Q: The target is an (S)-ureidoglycine aminohydrolase cupin domain-containing protein from Streptosporangiales.

Target: MSPSPFTDTPRVVRAAALPDGDLGPAPLDPAQVVSGAPEVRHLGLADAGDLGVGVWQHGPGVSTDVEAEEVFVVLAGRATIAVEDGPVLEVGPGDVVLMPAGARTTWTVHETLRKVYAARP

Starting minibinder: SEKERRFNRKFRILKKLLREKYGTSEREIRILKRLFRRSFFPGNQLARLYFDFKLKKILSEEDYERIMRIVKSPR

Here is the predicted structure of the unmutated complex.
């Protein structure tokens, strides 16, 4: 369908250095917002079959999600991720987070968090 | 359930369009169904974003707008 960046010429994305405006608005469903008015932004980098790779950013605030199978690296910011019937994770720059599909999470974002992720949504 | 019936109706409309007008492969239709399901039931934001992204690449602007009206309808 769409061309796969994995078969194109190799390239570098300096994800931590992207201006906020290079990420497009990706507002949460109002049902996902628990408190605050977190601004969410997103830039898709690759879309290969069922694999998505991108940069995601969430402003301060509290939101919920039901996670996809995902690995992500935090580039900036800090958050507490509470997993329903599971652990409470404290994440910050440099951390690698592994998420199984179906995890029901509450993200309390303390400082605007930017992550690079690979997921099977 | 009522939500499952709404999901099935909406995806049937999209599937017919994809097959008949766009010749979309069955593999890509299955991926789109999974993304729509995961975005339709309380679920994953990335699934919603990638469903939208994939549809924008496949569909004409007119068909995309029509499908999104159906998807977002409370019916």
């Amino acid at each position: 369908m769409s061309p796969s960046p994995f078969t194109d010429t190799p390239r570098v994305v300096r994800a931590a250095a992207l201006p906020d405006g290079d990420l497009g608005p990706a507002p949460l469903d109002p049902a996902q917002v628990v408190s605050g008015a977190p601004e969410v932004r997103h830039l898709g980098l690759a879309d290969a079959g069922d694999l998505g790779v991108g940069v995601w950013q969430h402003g301060p605030g509290v939101s919920t999600d039901v996670e996809a199978e995902e690995v992500f690296v935090v580039l900036a910011g800090r958050a507490t991720i509470a997993v329903e019937d599971g652990p409470v994770l404290e994440v910050g720059p440099g951390d690698v987070v592994l998420m199984p599909a179906g995890a029901r999470t509450t993200w309390t974002v303390h400082e605007t968090l930017r992550k690079v992720y690979a997921a099977r949504p | 359930s009522e939500k499952e019936r709404r999901f099935n109706r909406k995806f049937r409309i999209l599937k017919k369009l994809l097959r008949e007008k766009y010749g979309t492969s069955e593999r890509e239709i299955r991926i789109l169904k999974r993304l729509f399901r995961r975005s339709f039931f309380p679920g994953n934001q990335l699934a919603r974003l990638y469903f939208d992204f994939k549809l924008k690449k496949i569909l004409s602007e007119e068909d995309y707008e029509r499908i999104m009206r159906i998807v977002k309808s409370p019916r």

A: All structures and binding changes here are computed predictions, not laboratory measurements.

Q: Give me a call on binder edits L46I/Y50M: keep, cut, or indifferent?

A: Indifferent; predicted binding is about flat, so the start remains the reference. In helix 3, I46 trades target P121 for W56. M50 still touches target G52 and P121 but loses tyrosine's hydrogen bonds, possibly offset by new packing elsewhere.

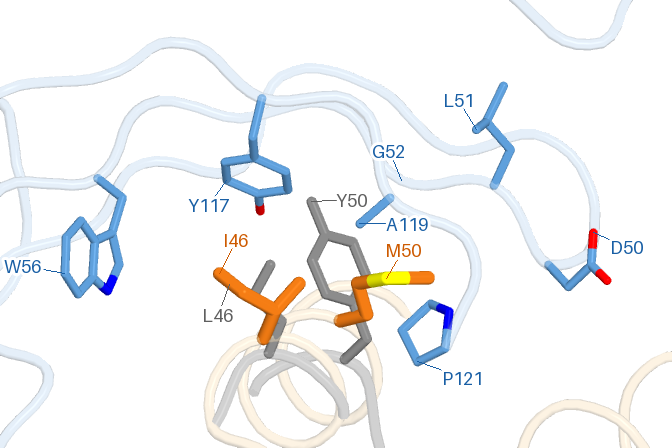
L46I/Y50M near target G52, W56 and P121, with old side chains gray, new ones orange and target residues blue. These views use one predicted model apiece and draw its polar contacts as dashes; the text counts only contacts that most of the models share.

Q: If the Q45I/L49H variant were made, would it lose grip?

A: Yes, its predicted grip loosens, and no reliable pose emerges. Binder Q45 hydrogen-bonds to target A26 and W56, while binder L49 rests against target A26 and H42. Isoleucine cannot make those bonds, though either edit could be responsible.

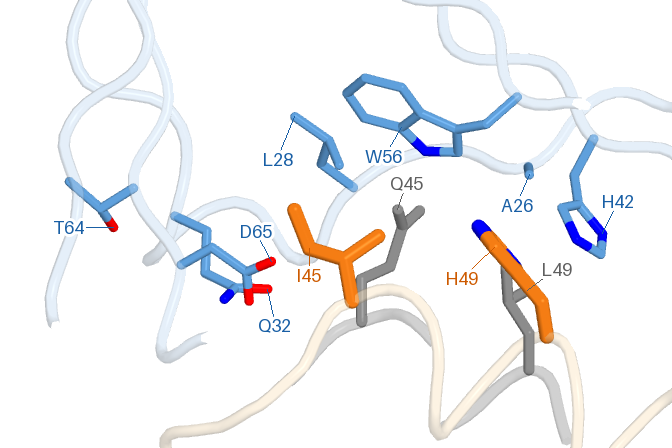
Q45I/L49H near target A26, H42 and W56.

Q: Up, down, or flat: binding after N44Q/Y50M?

A: Roughly flat, as modelled. The longer Q44 shifts the binder loop's hydrogen bond from target V66 to E67 and reaches A68 and P121. M50 again gives up tyrosine's hydrogen bonds. The reference stands.

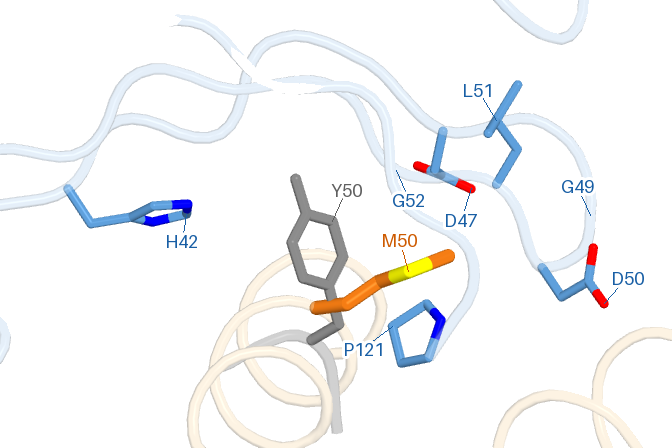
Y50M near target L51, G52 and P121.

Q: Is L46D/K54Y better, worse, or the same as the reference?

A: Far worse in prediction, with no dependable pose. Binder L46 lies against target Y117 and P121, where a charge is probably costly, and tyrosine cannot replace K54's salt bridge to target D47.

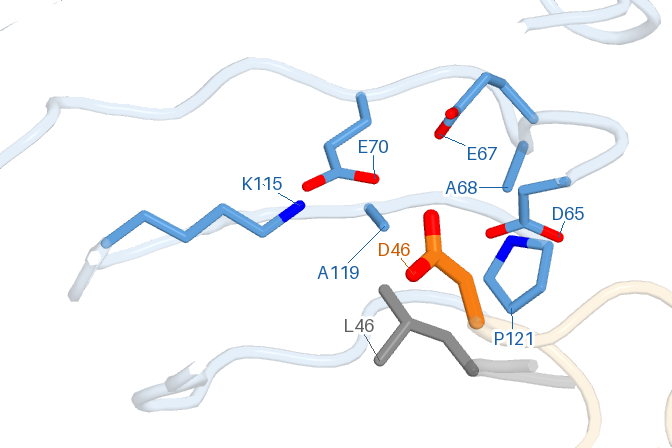
L46D near target A68, E70 and P121.

Q: Is N44V/K57R expected to enhance or reduce affinity?

A: It is expected to enhance it, and both edits enter the reference. V44 swaps a hydrogen bond for nonpolar contact with target V66 and A68. In helix 3, R57 forms a salt bridge with target D47, which lysine only grazes. Either could supply the gain.

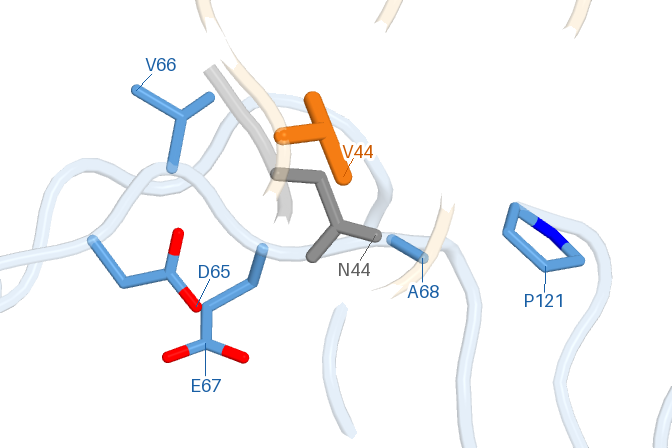
N44V near target V66 and A68.

Q: Your call on K54R: keep, cut, or indifferent?

A: Cut; predicted binding worsens. Arginine retains lysine's salt bridge to target D47 and hydrogen bond to the G49 backbone. Contacts shift elsewhere, but none clearly explains the loss.

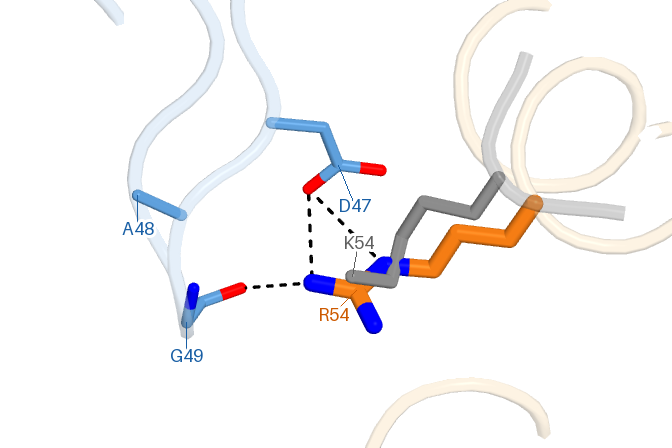
K54R near target D47 and G49.

Q: Would L46F/F53N lose grip on the target?

A: Yes, the modelled grip loosens sharply, leaving the pose uncertain. Binder L46 fits among target A68, E70, Y117 and P121, where a ring may be too bulky. F53N also removes the ring covering target G44, A46 and D47.

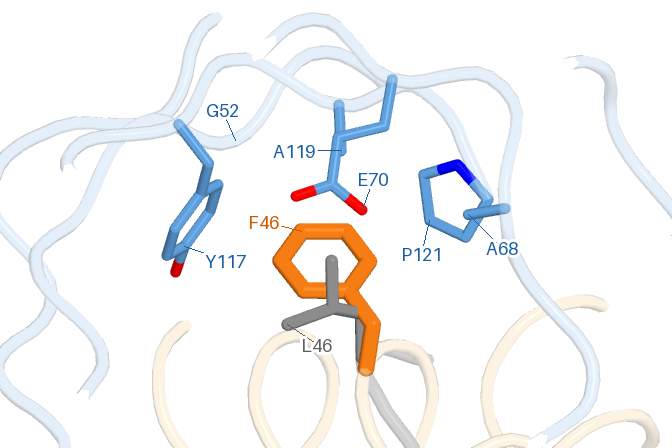
L46F near target A68, E70 and Y117.

Q: Up, down, or flat after L46P?

A: Far down in prediction, with no trustworthy pose. This edit isolates binder position 46. Proline probably cannot fill leucine's space beside target Y117, and it may distort the start of helix 3.

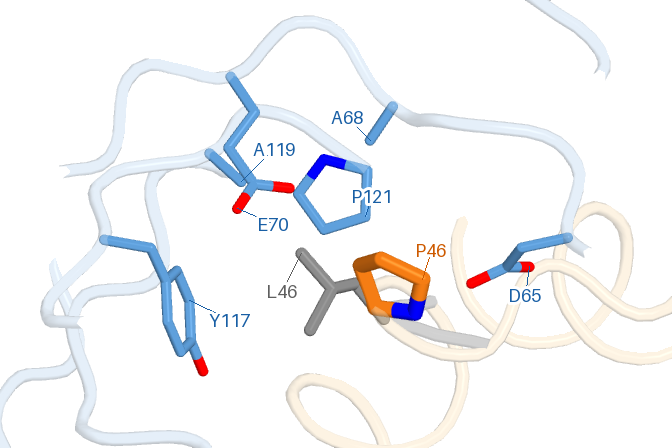
L46P near target A68, Y117 and P121.

Q: How does R34Y/A47M compare with the reference: better, worse, or the same?

A: Far worse, as computed, and the binder cannot be placed reliably. R34 in helix 2 hydrogen-bonds to target P121, which binder A47 also touches. Losing the charge or crowding that spot could each hurt.

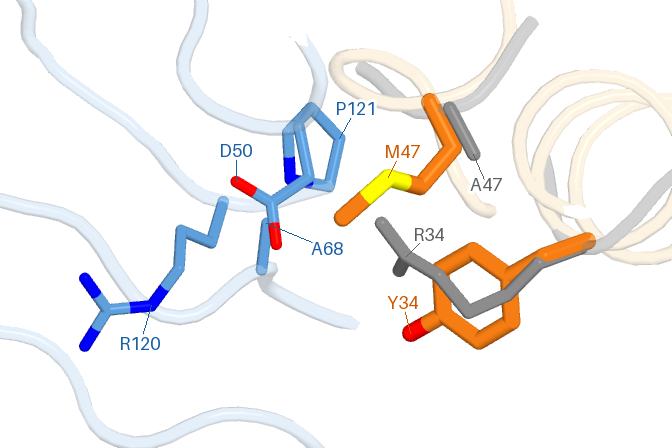
R34Y/A47M, laid onto the earlier design's pose, near target D50 and P121.

Q: Should Y50E enhance or reduce affinity?

A: Enhance, by prediction, so it joins the reference. Glutamate gives up contact with target D47 and L51, keeps G52 and P121, and hydrogen-bonds to Y117. Its carboxylate may suit that tyrosine's hydroxyl.

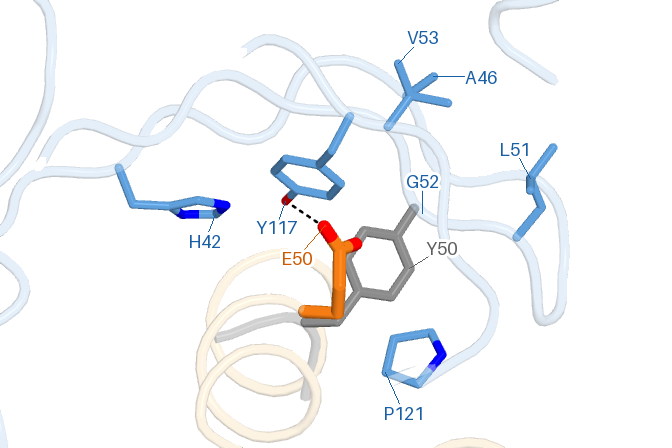
Y50E near target G52, Y117 and P121.

Q: Keep, cut, or indifferent on R38Y/K54N?

A: Cut; predicted binding worsens greatly. Y38 still leans on target P121, but the short, neutral N54 replaces the salt bridge to target D47 with a hydrogen bond and loses G49. Both edits remove positive charge facing an acidic target, which may matter.

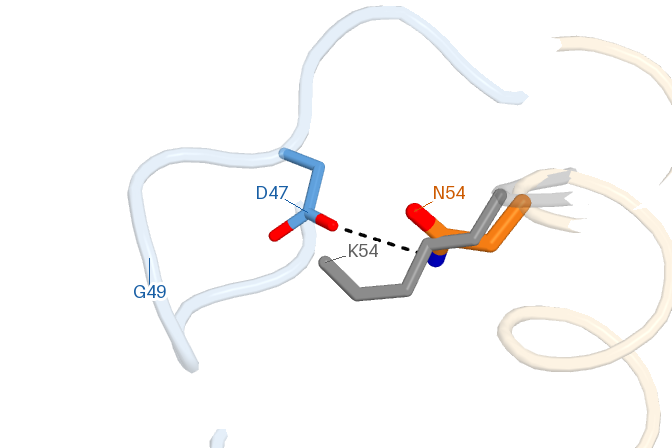
K54N near target D47 and G49.

Q: Would the grip loosen with V44I/E50F?

A: Yes, it is predicted to. I44 touches target V66 and A68 just as valine does, while binder L46 loses A68. F50 touches more of the target but cannot hydrogen-bond to its Y117.

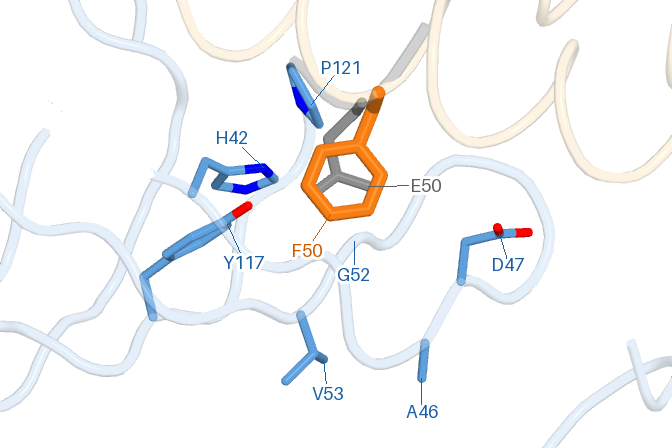
E50F near target D47, V53 and Y117.

Q: Up, down, or flat: binding after I31F/L49K?

A: Steeply down in the model, which finds no convincing placement for the binder. I31 in helix 2 sits against target G49, where a ring may not fit. L49K replaces a nonpolar contact on target H42 with a charged side chain. This step cannot separate the two effects.

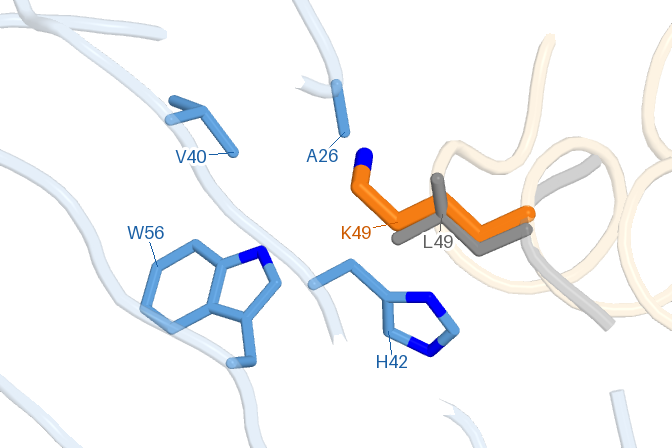
L49K near target A26, V40 and H42.

Q: Is E50F alone better, worse, or the same as the reference?

A: Worse, as predicted, so this edit hurts even without V44I. The ring meets target D47, G52 and P121 but loses Y117, suggesting a role for glutamate's polar tip. That is only part of the story, since the earlier methionine variants lose a Y117 bond without net cost.

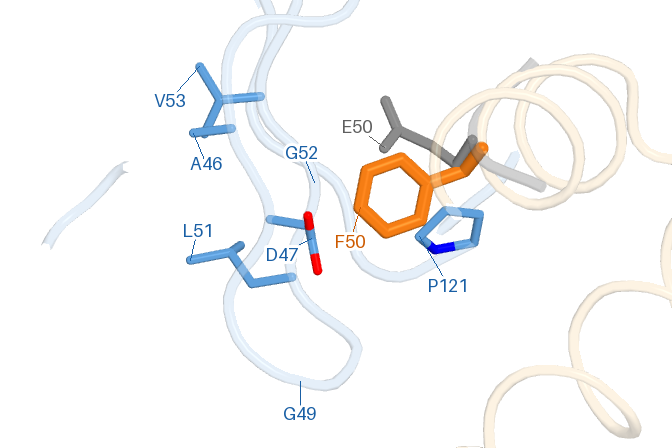
E50F near target D47, G52 and P121.

Q: Is P42L/F53Q expected to be affinity-enhancing or affinity-reducing?

A: It is expected to be reducing. At the end of helix 2, L42 only brushes target V66, which proline rests against. Q53 hydrogen-bonds to the target's G44 backbone but leaves L45, A46 and D47, so the missing ring may cost more than the bond returns. Binder E50 also comes near the like charge of target D47.

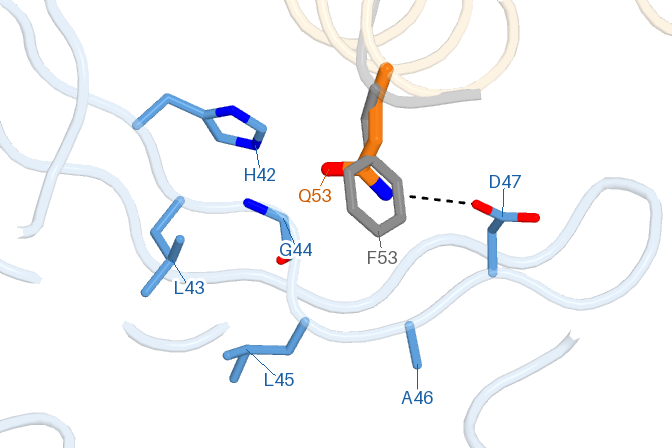
F53Q near target G44, L45, A46 and D47.

Q: Give me a call on P42D/K54R: keep, cut, or indifferent?

A: Keep; predicted binding improves, and both edits pass into the reference. D42 makes little contact with target V66. R54 holds target D47 and G49 and adds a hydrogen bond to the L51 backbone. Since K54R alone hurts in an earlier step, any benefit from it may depend on binder E50 or D42; the contacts do not settle which edit deserves credit.

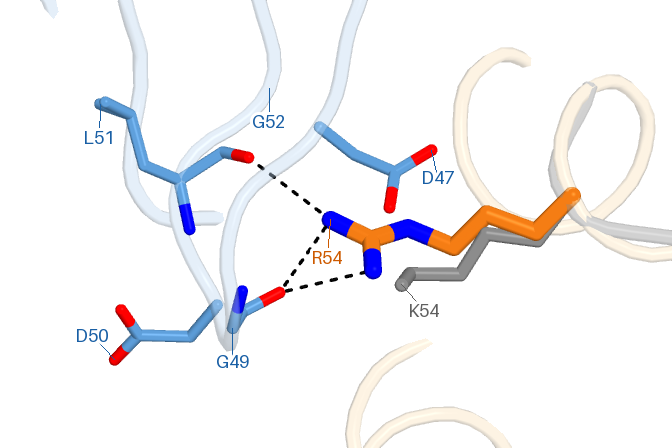
K54R near target D47, G49 and L51.

Q: If L35M/F53W were made, would it lose grip on the target?

A: No, its predicted grip tightens, and it becomes the reference. M35 in helix 2 touches target P121 as leucine does. The broader ring of W53 keeps target G44, L45 and A46 and extends to H42 and D47. Wider coverage of that strand is a plausible cause, though neither edit is isolated.

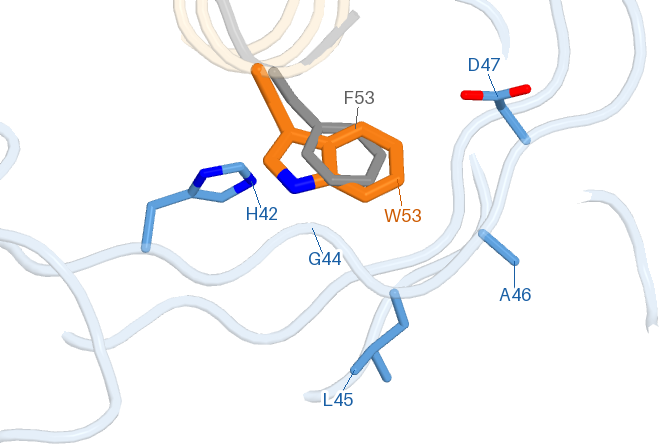
F53W near target H42, G44, A46 and D47.

Q: Up, down, or flat after R54S/I58F?

A: Down, as computed, so the reference stands. The short S54 scarcely reaches target D47 and loses the backbone hydrogen bonds to G49 and L51. In helix 3, F58 touches target M1 just as isoleucine does, making the lost arginine the likelier cause.

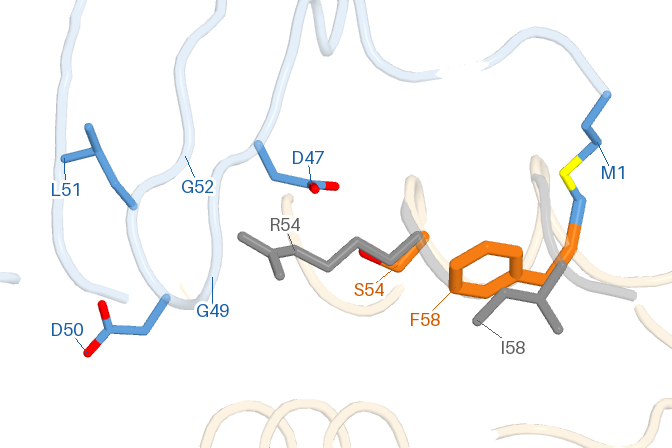
R54S/I58F near target M1, D47, G49 and L51.

Q: Which design is best overall?

A: The one carrying L35M/P42D/N44V/Y50E/F53W/K54R/K57R. It is predicted to bind far better than the start, and its interface is modelled with confidence.

Final minibinder: SEKERRFNRKFRILKKLLREKYGTSEREIRILKRMFRRSFFDGVQLARLEFDWRLKRILSEEDYERIMRIVKSPR

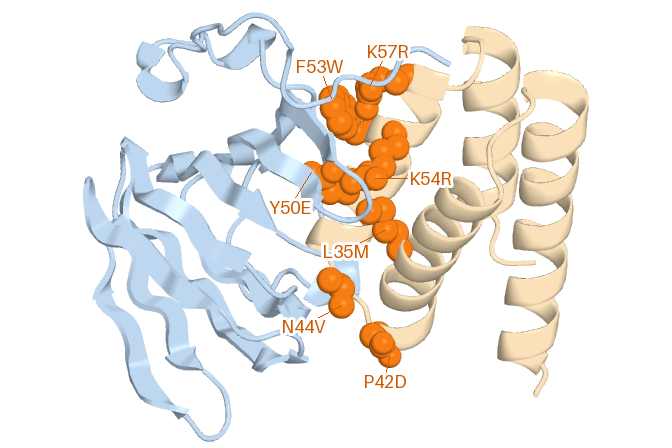
The final complex, with the target pale blue, the binder pale orange and side chains that differ from the start as orange spheres.

Q: What does this target want from a binder?

A: The predictions favor an interface carried by binder helix 3: leucine at 46 against target A68 and Y117, glutamate at 50 bonding to Y117, and a broad aromatic ring at 53 along the target strand from H42 to D47. They favor long, positive side chains at binder 54 and 57 around target D47, with the choice of lysine or arginine at 54 depending on context.

In support, the best model has binder V44 on target V66, binder Q45 bonding to target W56, and binder L49 on target H42. Binder R34, M35, R38 and a small A47 gather around target P121.

The predictions argue against proline at binder 46 and phenylalanine in place of E50. Less certainly, because the edits come in pairs, they disfavor charge or a ring at 46, polar replacements at 49 or 53, neutral side chains at 54, isoleucine at 45, added bulk at 31 or 47, and tyrosine at 34 or 38.